User: How does an antibody grip a surface where methionines and leucines lie among charged side chains? That is the problem at this site on Soj, a sporulation initiation inhibitor protein from Eubacteriales.

The target sequence is MCKVIAIANQKGGVAKTTTTINLGAGLAKSGKKVVLVDADPQRHLTMGLGFPKNLKVTLKSMMENIIMGLEFDPKEAILHHEEGVDLIPSNKLLAGMDMSLFTVEDREKVLKEYLDLLKDEYDYILIDCMPSLGVIGHTITN

The starting Fv is VH: QVQLKQSGPGLVQPSQSLSITCTVSGFSYDDYSVHWVRQSPGKGLEWLGVIGEQGKTRYNTPFTSRLSINKDNSKSQVFFKMNSLQSNDTAIYYCARVDFVRGILFQYWGQGTLVTVSA VL: DILLTQSPVILSVSPGERVSFSCRASQSVSNALHWYQQRTNGSPRLLIKYTNILESGIPSRFSGSGSGTDFTLSINSVESEDIADYYCQQVYKRPLTFGAGTKLELK

Modelled complex:
Amino acid sequence: MCKVIAIANQKGGVAKTTTTINLGAGLAKSGKKVVLVDADPQRHLTMGLGFPKNLKVTLKSMMENIIMGLEFDPKEAILHHEEGVDLIPSNKLLAGMDMSLFTVEDREKVLKEYLDLLKDEYDYILIDCMPSLGVIGHTITN
Amino acid sequence: QVQLKQSGPGLVQPSQSLSITCTVSGFSYDDYSVHWVRQSPGKGLEWLGVIGEQGKTRYNTPFTSRLSINKDNSKSQVFFKMNSLQSNDTAIYYCARVDFVRGILFQYWGQGTLVTVSA
Amino acid sequence: DILLTQSPVILSVSPGERVSFSCRASQSVSNALHWYQQRTNGSPRLLIKYTNILESGIPSRFSGSGSGTDFTLSINSVESEDIADYYCQQVYKRPLTFGAGTKLELK
């Protein structure tokens, strides 16, 4: 059973990003299949794992495919990190998702719909996000 | 200043294919989708399909067997192809640009291509 | 498919009068309903987005209201340049669908 855990920080991004990386790496080291999701347009998780900040195929791309009703491969945005975790990266265009979705509930439904497509591939999905996405799964507040 | 210019033949014989090119120019922001809509006296405005920034598509169900939408991002062009045209496919065909950051809004439309399928 | 029913088919009004266009959806579309104007030989022009938000560059005499299944476009003082066909569009669910239109004419 895939567990979806959202990691949120009420004051700053650095602690939530560090928590996400450390928890993900620890789970992967224990033999779990783990994907980290960078749901913050500041891209702290993406850059913290050493990936470029201007990637074109990102979480925003996957959520756009859901919203627009496009046929797509849900694994297309997945990057593989040498520590044994996978990453769905962010870019700065993720902020535009708020203008396309008029409510917090709509954003959460779209993200949940996307992540549901990945649940058979992973034991854990860890989301580095703003607190407003916490209803999708378990929330860990730093 | 975003402009969509459509080109392609307007007269098509029955059972032939329709090809329309939509060229997008103006603002440099590239994160958009292109939708295709036709307008006929019998069915009015009818959504045909969409191609996203990364080339993914979705077609309206009646057209899935004969519609193909492709793009060339290096030329800012979208290619519409529909096979096996019949007289009831006579319509004005439009491309329309949707900038994702503004919502699902058909803000920018091509000039339209009148396609007549001879009886 | 979500059916949008526009009424009436034709609106005839005097210049300066208020006019309203009706669009009814066969199921809820939340607020995901847009209005377009189409003049003779022109492409559709976005007027109102997401029920009641006026598109940039559209005169303030245009307004939108409604929710769910019942939506209204209004012009509070019709001008001669408003002679056109008016269409609603839902973007709540694929396939995206349009109403059949209402023709506005002046007496």
């Amino acid at each position: 059973m895939c567990k979806v855990i959202a990691i949120a920080n009420q004051k700053g991004g650095v602690a939530k990003t560090t928590t996400t990386i450390n928890l993900g790496a620890g789970l992967a080291k224990s033999g779990k299949k783990v994907v980290l999701v960078d749901a913050d347009p500041q891209r702290h998780l993406t850059m913290g794992l050493g990936f470029p900040k201007n990637l074109k195929v990102t979480l925003k791309s996957m959520m756009e495919n859901i919203i627009m009703g496009l046929e797509f491969d849900p694994k297309e945005a997945i990057l593989h990190h040498e520590e044994g975790v996978d990453l769905i990266p962010s870019n700065k265009l993720l902020a535009g998702m708020d203008m396309s979705l008029f409510t917090v509930e709509d954003r959460e439904k779209v993200l949940k719909e996307y992540l549901d497509l990945l649940k058979d591939e992973y034991d854990y999905i860890l989301i580095d996000c703003m607190p407003s996405l916490g209803v999708i799964g378990h929330t860990i507040t730093n | 200043q975003v402009q969509l210019k459509q080109s392609g033949p307007g007269l098509v014989q029955p059972s032939q294919s329709l090809s329309i090119t939509c060229t997008v120019s103006g603002f440099s922001y590239d994160d958009y989708s292109v939708h295709w809509v036709r307008q006929s006296p019998g069915k009015g405005l009818e959504w045909l399909g969409v191609i996203g920034e990364q080339g993914k598509t979705r077609y309206n169900t009646p057209f899935t067997s004969r519609l193909s939408i492709n793009k060339d991002n290096s030329k800012s062009q979208v290619f519409f192809k529909m096979n096996s045209l019949q007289s009831n496919d006579t319509a004005i065909y439009y491309c329309a640009r949707v900038d994702f950051v503004r919502g699902i809004l058909f803000q920018y439309w091509g000039q339209g291509t009148l396609v007549t399928v001879s009886a | 498919d979500i059916l949008l029913t526009q009424s009436p088919v034709i609106l005839s009004v005097s210049p300066g009068e208020r006019v309203s266009f009706s669009c009814r959806a066969s199921q809820s579309v939340s607020n995901a309903l847009h209005w377009y104007q189409q003049r003779t030989n022109g492409s559709p022009r976005l007027l109102i987005k997401y029920t009641n938000i006026l598109e940039s560059g559209i005169p303030s005499r245009f307004s939108g209201s409604g929710s769910g299944t019942d939506f209204t476009l209004s012009i509070n003082s019709v001008e001669s340049e408003d002679i056109a066909d008016y269409y609603c569009q839902q973007v709540y669910k694929r396939p995206l669908t349009f109403g059949a239109g209402t023709k506005l004419e002046l007496k």

Advisor: It has to cover the greasy groups without leaving nearby charges buried and unpaired. All structures and binding changes here are computed by a model, not measured. HC and LC mark the antibody's heavy and light chains, each numbered sequentially; residues without those labels are the target's. Each variant is compared with the template, the best design so far.

User: HC Val50 rests on Leu70, HC Gln54 grazes Lys56 and Val57, and HC Phe100 packs against Lys60, Glu64, Ile67, Met68 and Met97. Is predicted binding worse or better with HC Val50→Ser, HC Gln54→Asn and HC Phe100→Val?

Advisor: Much worse, with no reliable pose. All three side chains shrink, so lost nonpolar contact is a plausible cause.

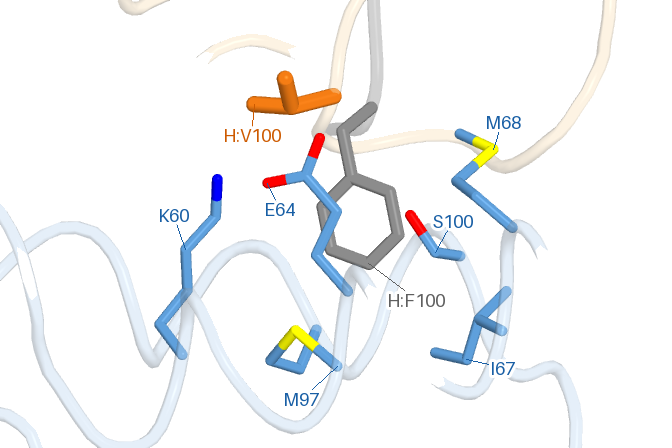
HC Phe100→Val is overlaid on the template's pose near Glu64, Ile67 and Met68, with the old side chain gray, the new orange and target residues blue. Only one of the repeated predictions is pictured each time, with dashes for its possible hydrogen bonds; the discussion ignores those that don't recur across predictions.

User: HC Gln107 has no stable contact, while LC Arg94 hydrogen-bonds to Ile67's backbone and touches Met68. Would HC Gln107→Glu with LC Arg94→His disrupt binding?

Advisor: No, predicted binding improves, and this becomes the template. LC His94 bonds to Met68's backbone and lies against Gly69, and HC Val98 gains contact with Met68. HC Glu107 stays off the target. A compact hydrogen-bond donor may suit this backbone, though neither change is isolated.

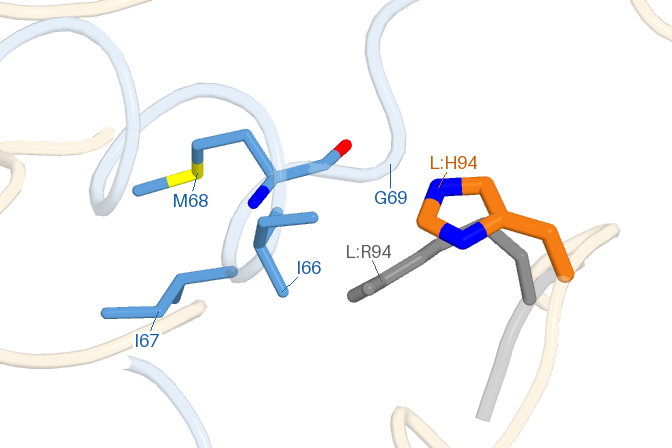
LC Arg94→His is shown beside Ile67, Met68 and Gly69.

User: HC Glu53 brushes Glu64, HC Thr57 makes a backbone-to-backbone bond with Glu71, and HC Arg58 packs on Gly69 and bonds to its backbone. Is the predicted effect of HC Glu53→Gln, HC Thr57→Ile and HC Arg58→Phe positive, negative or null?

Advisor: Strongly negative, and the model cannot place the antibody confidently. Phenylalanine cannot donate arginine's hydrogen bond, which may contribute.

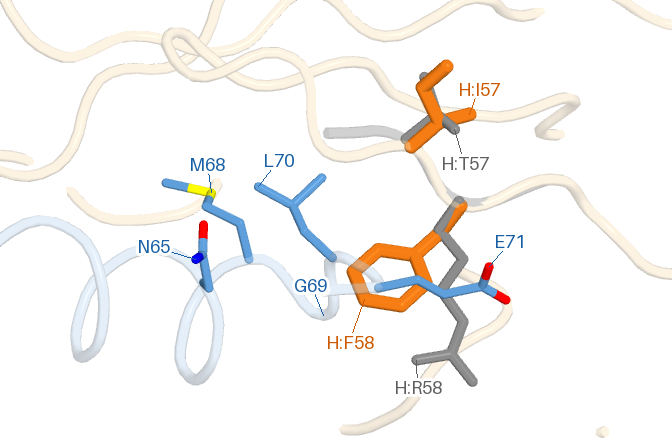
HC Arg58→Phe and HC Thr57→Ile are overlaid on the template's pose near Gly69, Leu70 and Glu71.

User: HC Val98 touches Met68, and HC Phe100 still spans the patch from Lys60 to Met97. Is binding worse or better with HC Val98→Ile and HC Phe100→Asn?

Advisor: Worse, by the prediction. HC Ile98 keeps Met68, but HC Asn100 packs only on Glu64, and HC Asp31 loses Leu93. Here asparagine seems to surrender the ring's coverage without gaining a hydrogen bond.

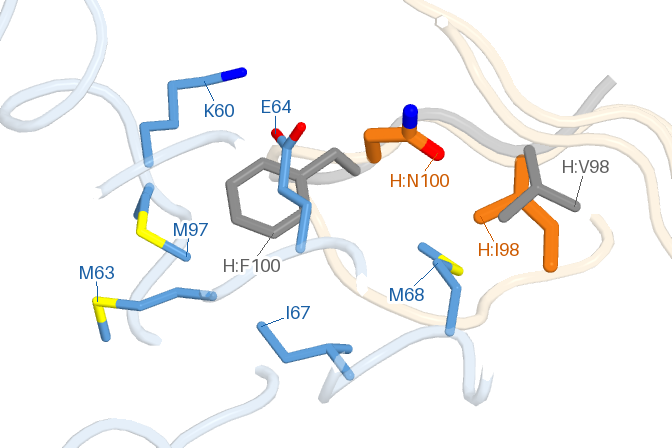
HC Phe100→Asn and HC Val98→Ile are shown near Glu64, Ile67 and Met68.

User: HC Arg58 holds Gly69, and HC Arg102 skims Asp98, Leu101 and Phe102. Would HC Arg58→Gly with HC Arg102→Asp disrupt binding?

Advisor: Yes, modelled binding weakens. Both new residues make only glancing contact, and the pose shifts. LC Ser30 and LC Tyr92 reach Asp106 and Lys109, respectively, but HC Asp31 loses its salt bridge to Lys60 and HC Gln54 its bond to Lys56's backbone. Removing the hold on Gly69 may let the heavy chain slip.

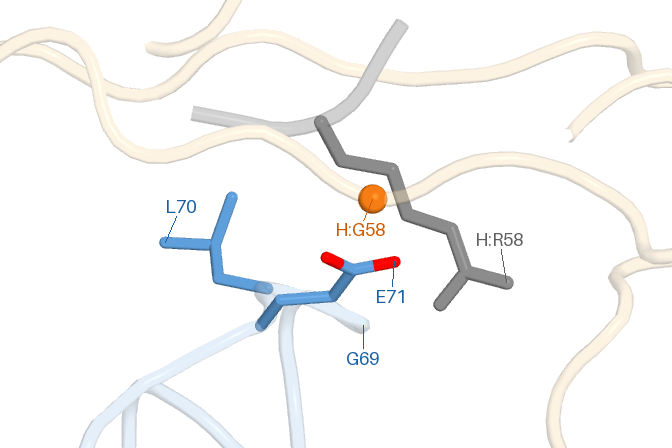
HC Arg58→Gly is shown beside Gly69, Leu70 and Glu71.

User: HC Phe100 covers its mixed patch, and LC His94 bonds to Met68's backbone. Is the effect of HC Phe100→Gln with LC His94→Met positive, negative or null?

Advisor: The predicted effect is sharply negative, with no dependable pose. Losing the ring and a hydrogen-bond donor together may loosen both sides of Met68.

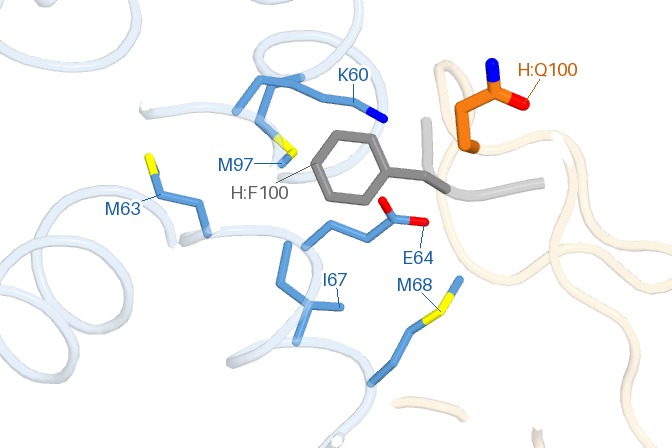
HC Phe100→Gln is shown near Glu64, Ile67, Met68 and Met97.

User: Next to HC Phe100, HC Val101 packs on Gly96 and Met97 and bonds backbone-to-backbone with Asp98. LC Tyr92 has no lasting contact. Is binding worse or better with HC Phe100→Asn, HC Val101→Leu and LC Tyr92→Arg?

Advisor: Better in the model, and all three enter the template. HC Asn100 now hydrogen-bonds to Glu64 and touches Met68, HC Leu101 keeps valine's contacts, and LC Arg92 finds no steady partner. HC Asp31 loses Leu93. The same asparagine appeared in a losing variant, so its value seems to depend on its neighbours; the larger leucine may help position it.

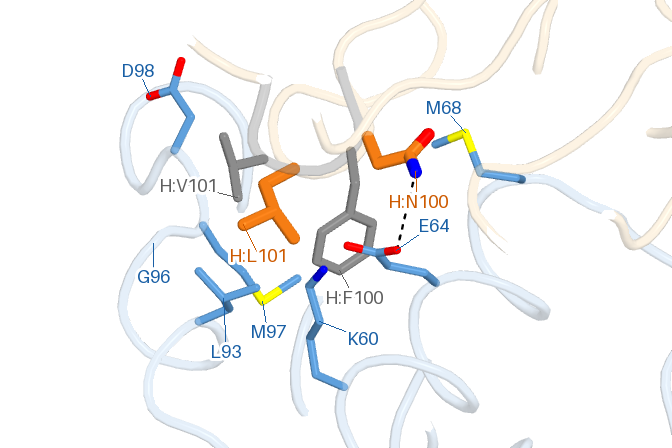
HC Phe100→Asn and HC Val101→Leu are shown near Glu64, Met68, Gly96 and Met97.

User: HC Asp31 pairs with Lys60 but sits near the like-charged Glu64. HC Gln54 bonds to Ser61 and Lys56's backbone. Would HC Asp31→Asn with HC Gln54→Phe disrupt binding?

Advisor: Yes, binding is expected to weaken. HC Asn31 hydrogen-bonds to Lys60 and Glu64, and HC Phe54 leans on Lys56. However, HC Asn100 loses Glu64, HC Lys56 loses Phe72, and HC Glu53 comes close to Glu64. The salt bridge is probably given up for little, since the repulsion just moves elsewhere.

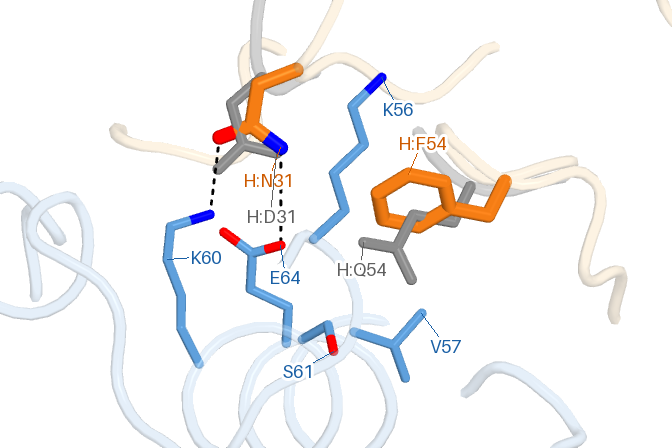
HC Gln54→Phe and HC Asp31→Asn are shown near Lys56, Lys60, Ser61 and Glu64.

User: HC Gly52 just reaches Leu70, HC Thr57 bonds to Glu71's backbone, and HC Asn100 bonds to Glu64. Is the effect of HC Gly52→Ile, HC Thr57→Arg and HC Asn100→Leu positive, negative or null?

Advisor: Heavily negative, as computed. HC Ile52 packs on Leu70 and HC Leu100 on Glu64 and Met68, but the bonds to Glu71 and Glu64 vanish. HC Val50 loses Leu70 and HC Gln54 both its hydrogen bonds. Added bulk may pry CDR-H2 away, outweighing a new salt bridge from LC Arg92 to Asp106.

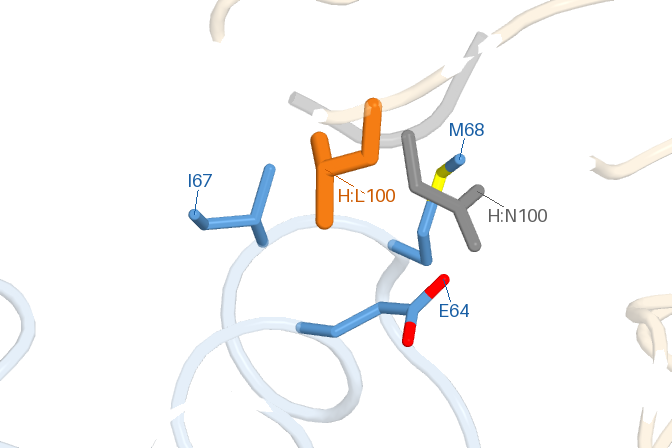
HC Asn100→Leu is shown beside Glu64, Ile67 and Met68.

User: HC Val50 sits against Leu70, and LC Tyr50 against Leu101. Is binding worse or better with HC Val50→Arg and LC Tyr50→Leu?

Advisor: It is predicted to be far worse, with no convincing pose. A long, charged side chain may fit badly against Leu70, although the light-chain change could share the blame.

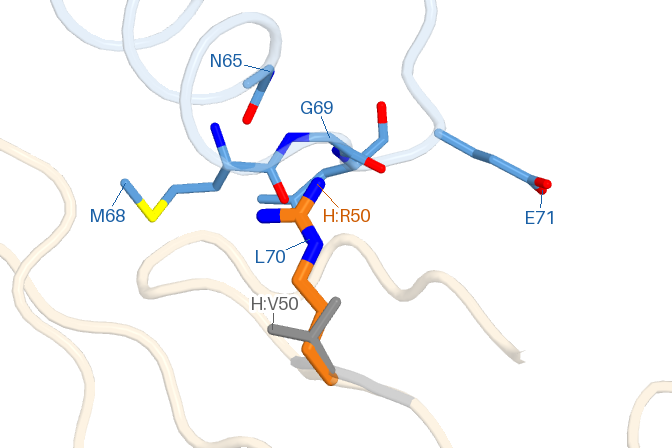
HC Val50→Arg is overlaid on the template's pose near Met68, Gly69 and Leu70.

User: HC Arg102 grazes Asp98 and Leu101, and framework LC Lys49 has no persistent contact. Would HC Arg102→Val with LC Lys49→Ser disrupt binding?

Advisor: Yes, predicted binding falls. HC Val102 merely brushes Leu101, and LC Ser49 stays clear. The contacts do not explain this result.

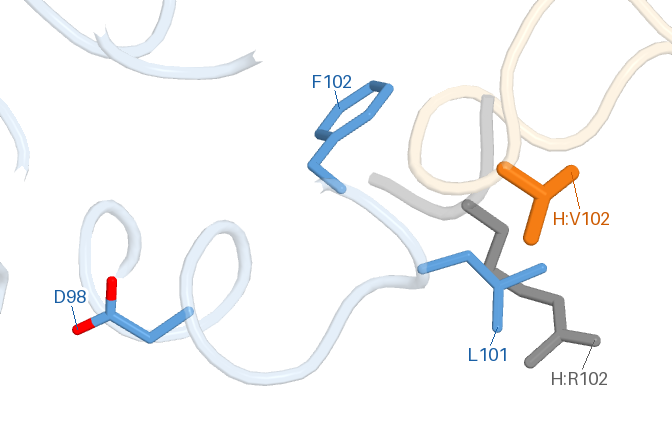
HC Arg102→Val is shown near Asp98, Leu101 and Phe102.

User: HC Ser33 skims Met68, HC Lys56 lies on Leu70 and Phe72 while pairing with Glu76, and HC Leu101 covers Gly96 and Met97. Is the effect of HC Ser33→Gly, HC Lys56→Arg and HC Leu101→Gly positive, negative or null?

Advisor: Very negative in the prediction, and no pose is trustworthy. Arginine preserves the charge, so suspicion falls on the glycines, which remove packing and can loosen loops.

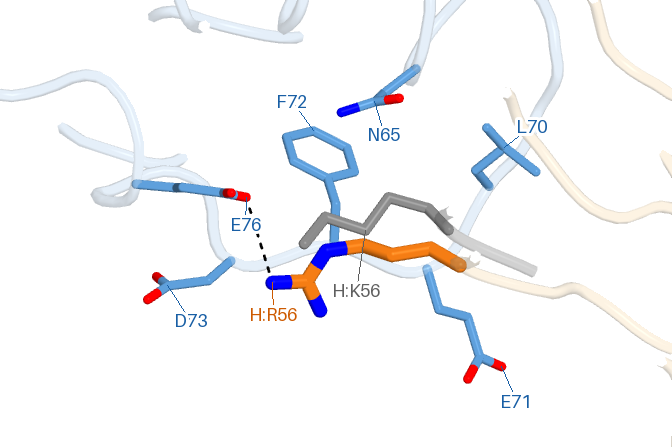
HC Lys56→Arg is shown near Leu70, Phe72 and Glu76.

User: HC Arg58 and LC His94 bond to the backbones of Gly69 and Met68, respectively. Is binding worse or better with HC Arg58→Lys and LC His94→Ser?

Advisor: Modelled binding is worse. HC Lys58 packs along Gly69 to Glu71 and forms a salt bridge with Glu71, but both backbone bonds go, and LC Ser94 loses steady contact. An exposed charge pair apparently cannot replace them.

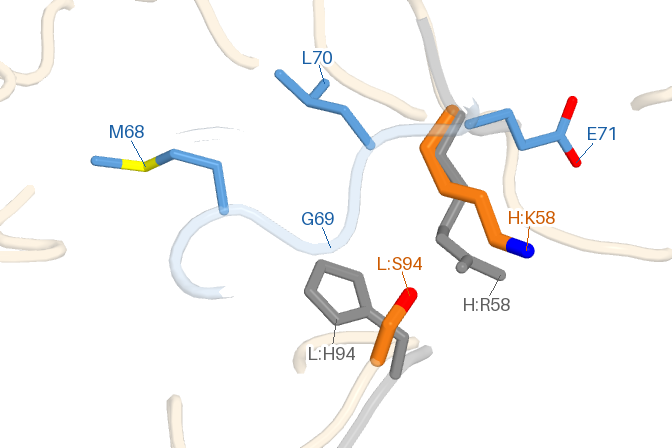
HC Arg58→Lys and LC His94→Ser are shown beside Met68, Gly69, Leu70 and Glu71.

User: HC Lys56 touches Leu70, Phe72 and Glu76, and LC Tyr50 touches Leu101. Would HC Lys56→Tyr with LC Tyr50→Ile disrupt binding?

Advisor: No, it enhances predicted binding, and both join the template. HC Tyr56 keeps Leu70 and Phe72 and hydrogen-bonds to Glu76, while LC Ile50 reaches both Leu101 and Phe102. The pose shifts: HC Ser33 gains Met68, HC Val50 leaves Leu70, and HC Gln54 trades its earlier bonds for Asn65. Tyrosine plausibly suits its spot by offering a ring to nonpolar neighbours and a hydroxyl to the acid.

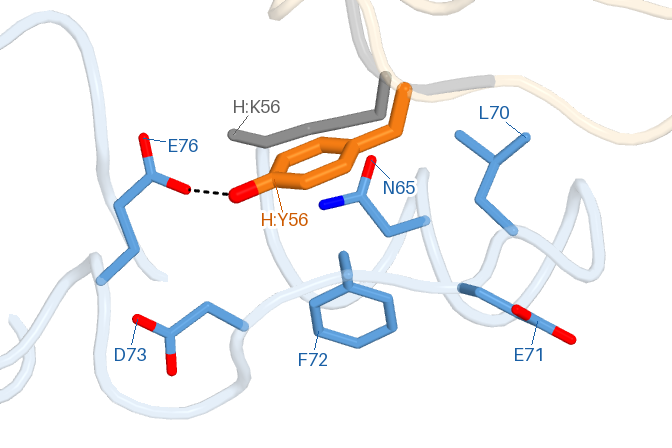
HC Lys56→Tyr is shown among Leu70, Phe72 and Glu76.

User: HC Tyr29 grazes Lys56, and HC Gln54 now bonds to Asn65 and Glu76. Is the effect of HC Tyr29→Leu with HC Gln54→Leu positive, negative or null?

Advisor: Positive, by the model, so both are kept. HC Leu54 packs on Val57 and Ser61, while HC Leu29 has no stable contact. HC Asp30 gains Lys56, HC Asp31 a backbone hydrogen bond with Lys60, and HC Glu53 contact with Ser61. Leucine may nestle here more easily than the phenylalanine tried earlier, though the accompanying changes differ.

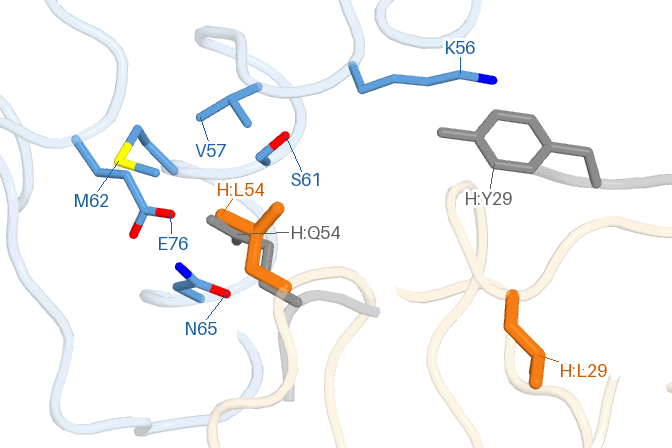
HC Gln54→Leu and HC Tyr29→Leu are shown near Lys56, Val57 and Ser61.

User: Which design comes out best, and what does this target want?

Advisor: That last variant is best, with a confidently modelled interface and far better predicted binding than the start.

Its sequence is VH: QVQLKQSGPGLVQPSQSLSITCTVSGFSLDDYSVHWVRQSPGKGLEWLGVIGELGYTRYNTPFTSRLSINKDNSKSQVFFKMNSLQSNDTAIYYCARVDNLRGILFEYWGQGTLVTVSA VL: DILLTQSPVILSVSPGERVSFSCRASQSVSNALHWYQQRTNGSPRLLIKITNILESGIPSRFSGSGSGTDFTLSINSVESEDIADYYCQQVRKHPLTFGAGTKLELK

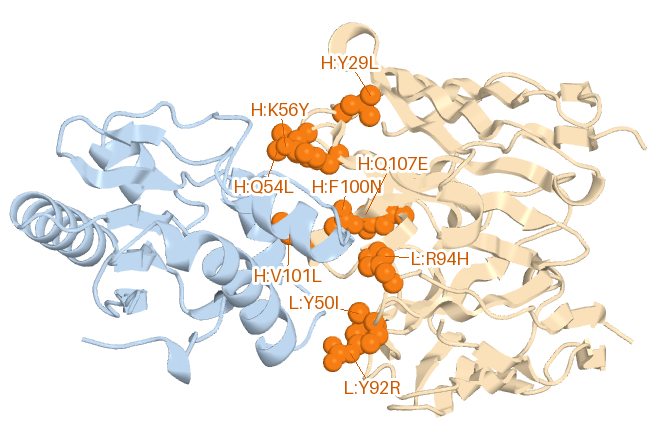
The whole final complex shows the target in pale blue, the antibody in pale orange and side chains that differ from the start as orange spheres.

The predictions favor aliphatic side chains on the nonpolar patches: HC Leu54 on Val57, HC Leu101 on Gly96 and Met97, HC Ile104 on Ile67 and Phe102, and LC Ile50 on Leu101 and Phe102. They favor donors that reach the backbone from Ile67 to Gly69, namely HC Arg58 and LC His94. Where an acid borders greasy residues, neutral hydrogen-bonding side chains fit: HC Tyr56 at Glu76 and, with suitable neighbours, HC Asn100 at Glu64. HC Glu53 pairs with Lys60 and LC Arg92 with Asp106, although each also sits near a like charge.

The predictions discourage giving up those backbone bonds, crowding HC positions 50, 52 and 57, stripping HC Leu101 to glycine, and replacing HC Arg102. Every variant combines changes, so these preferences remain inferences.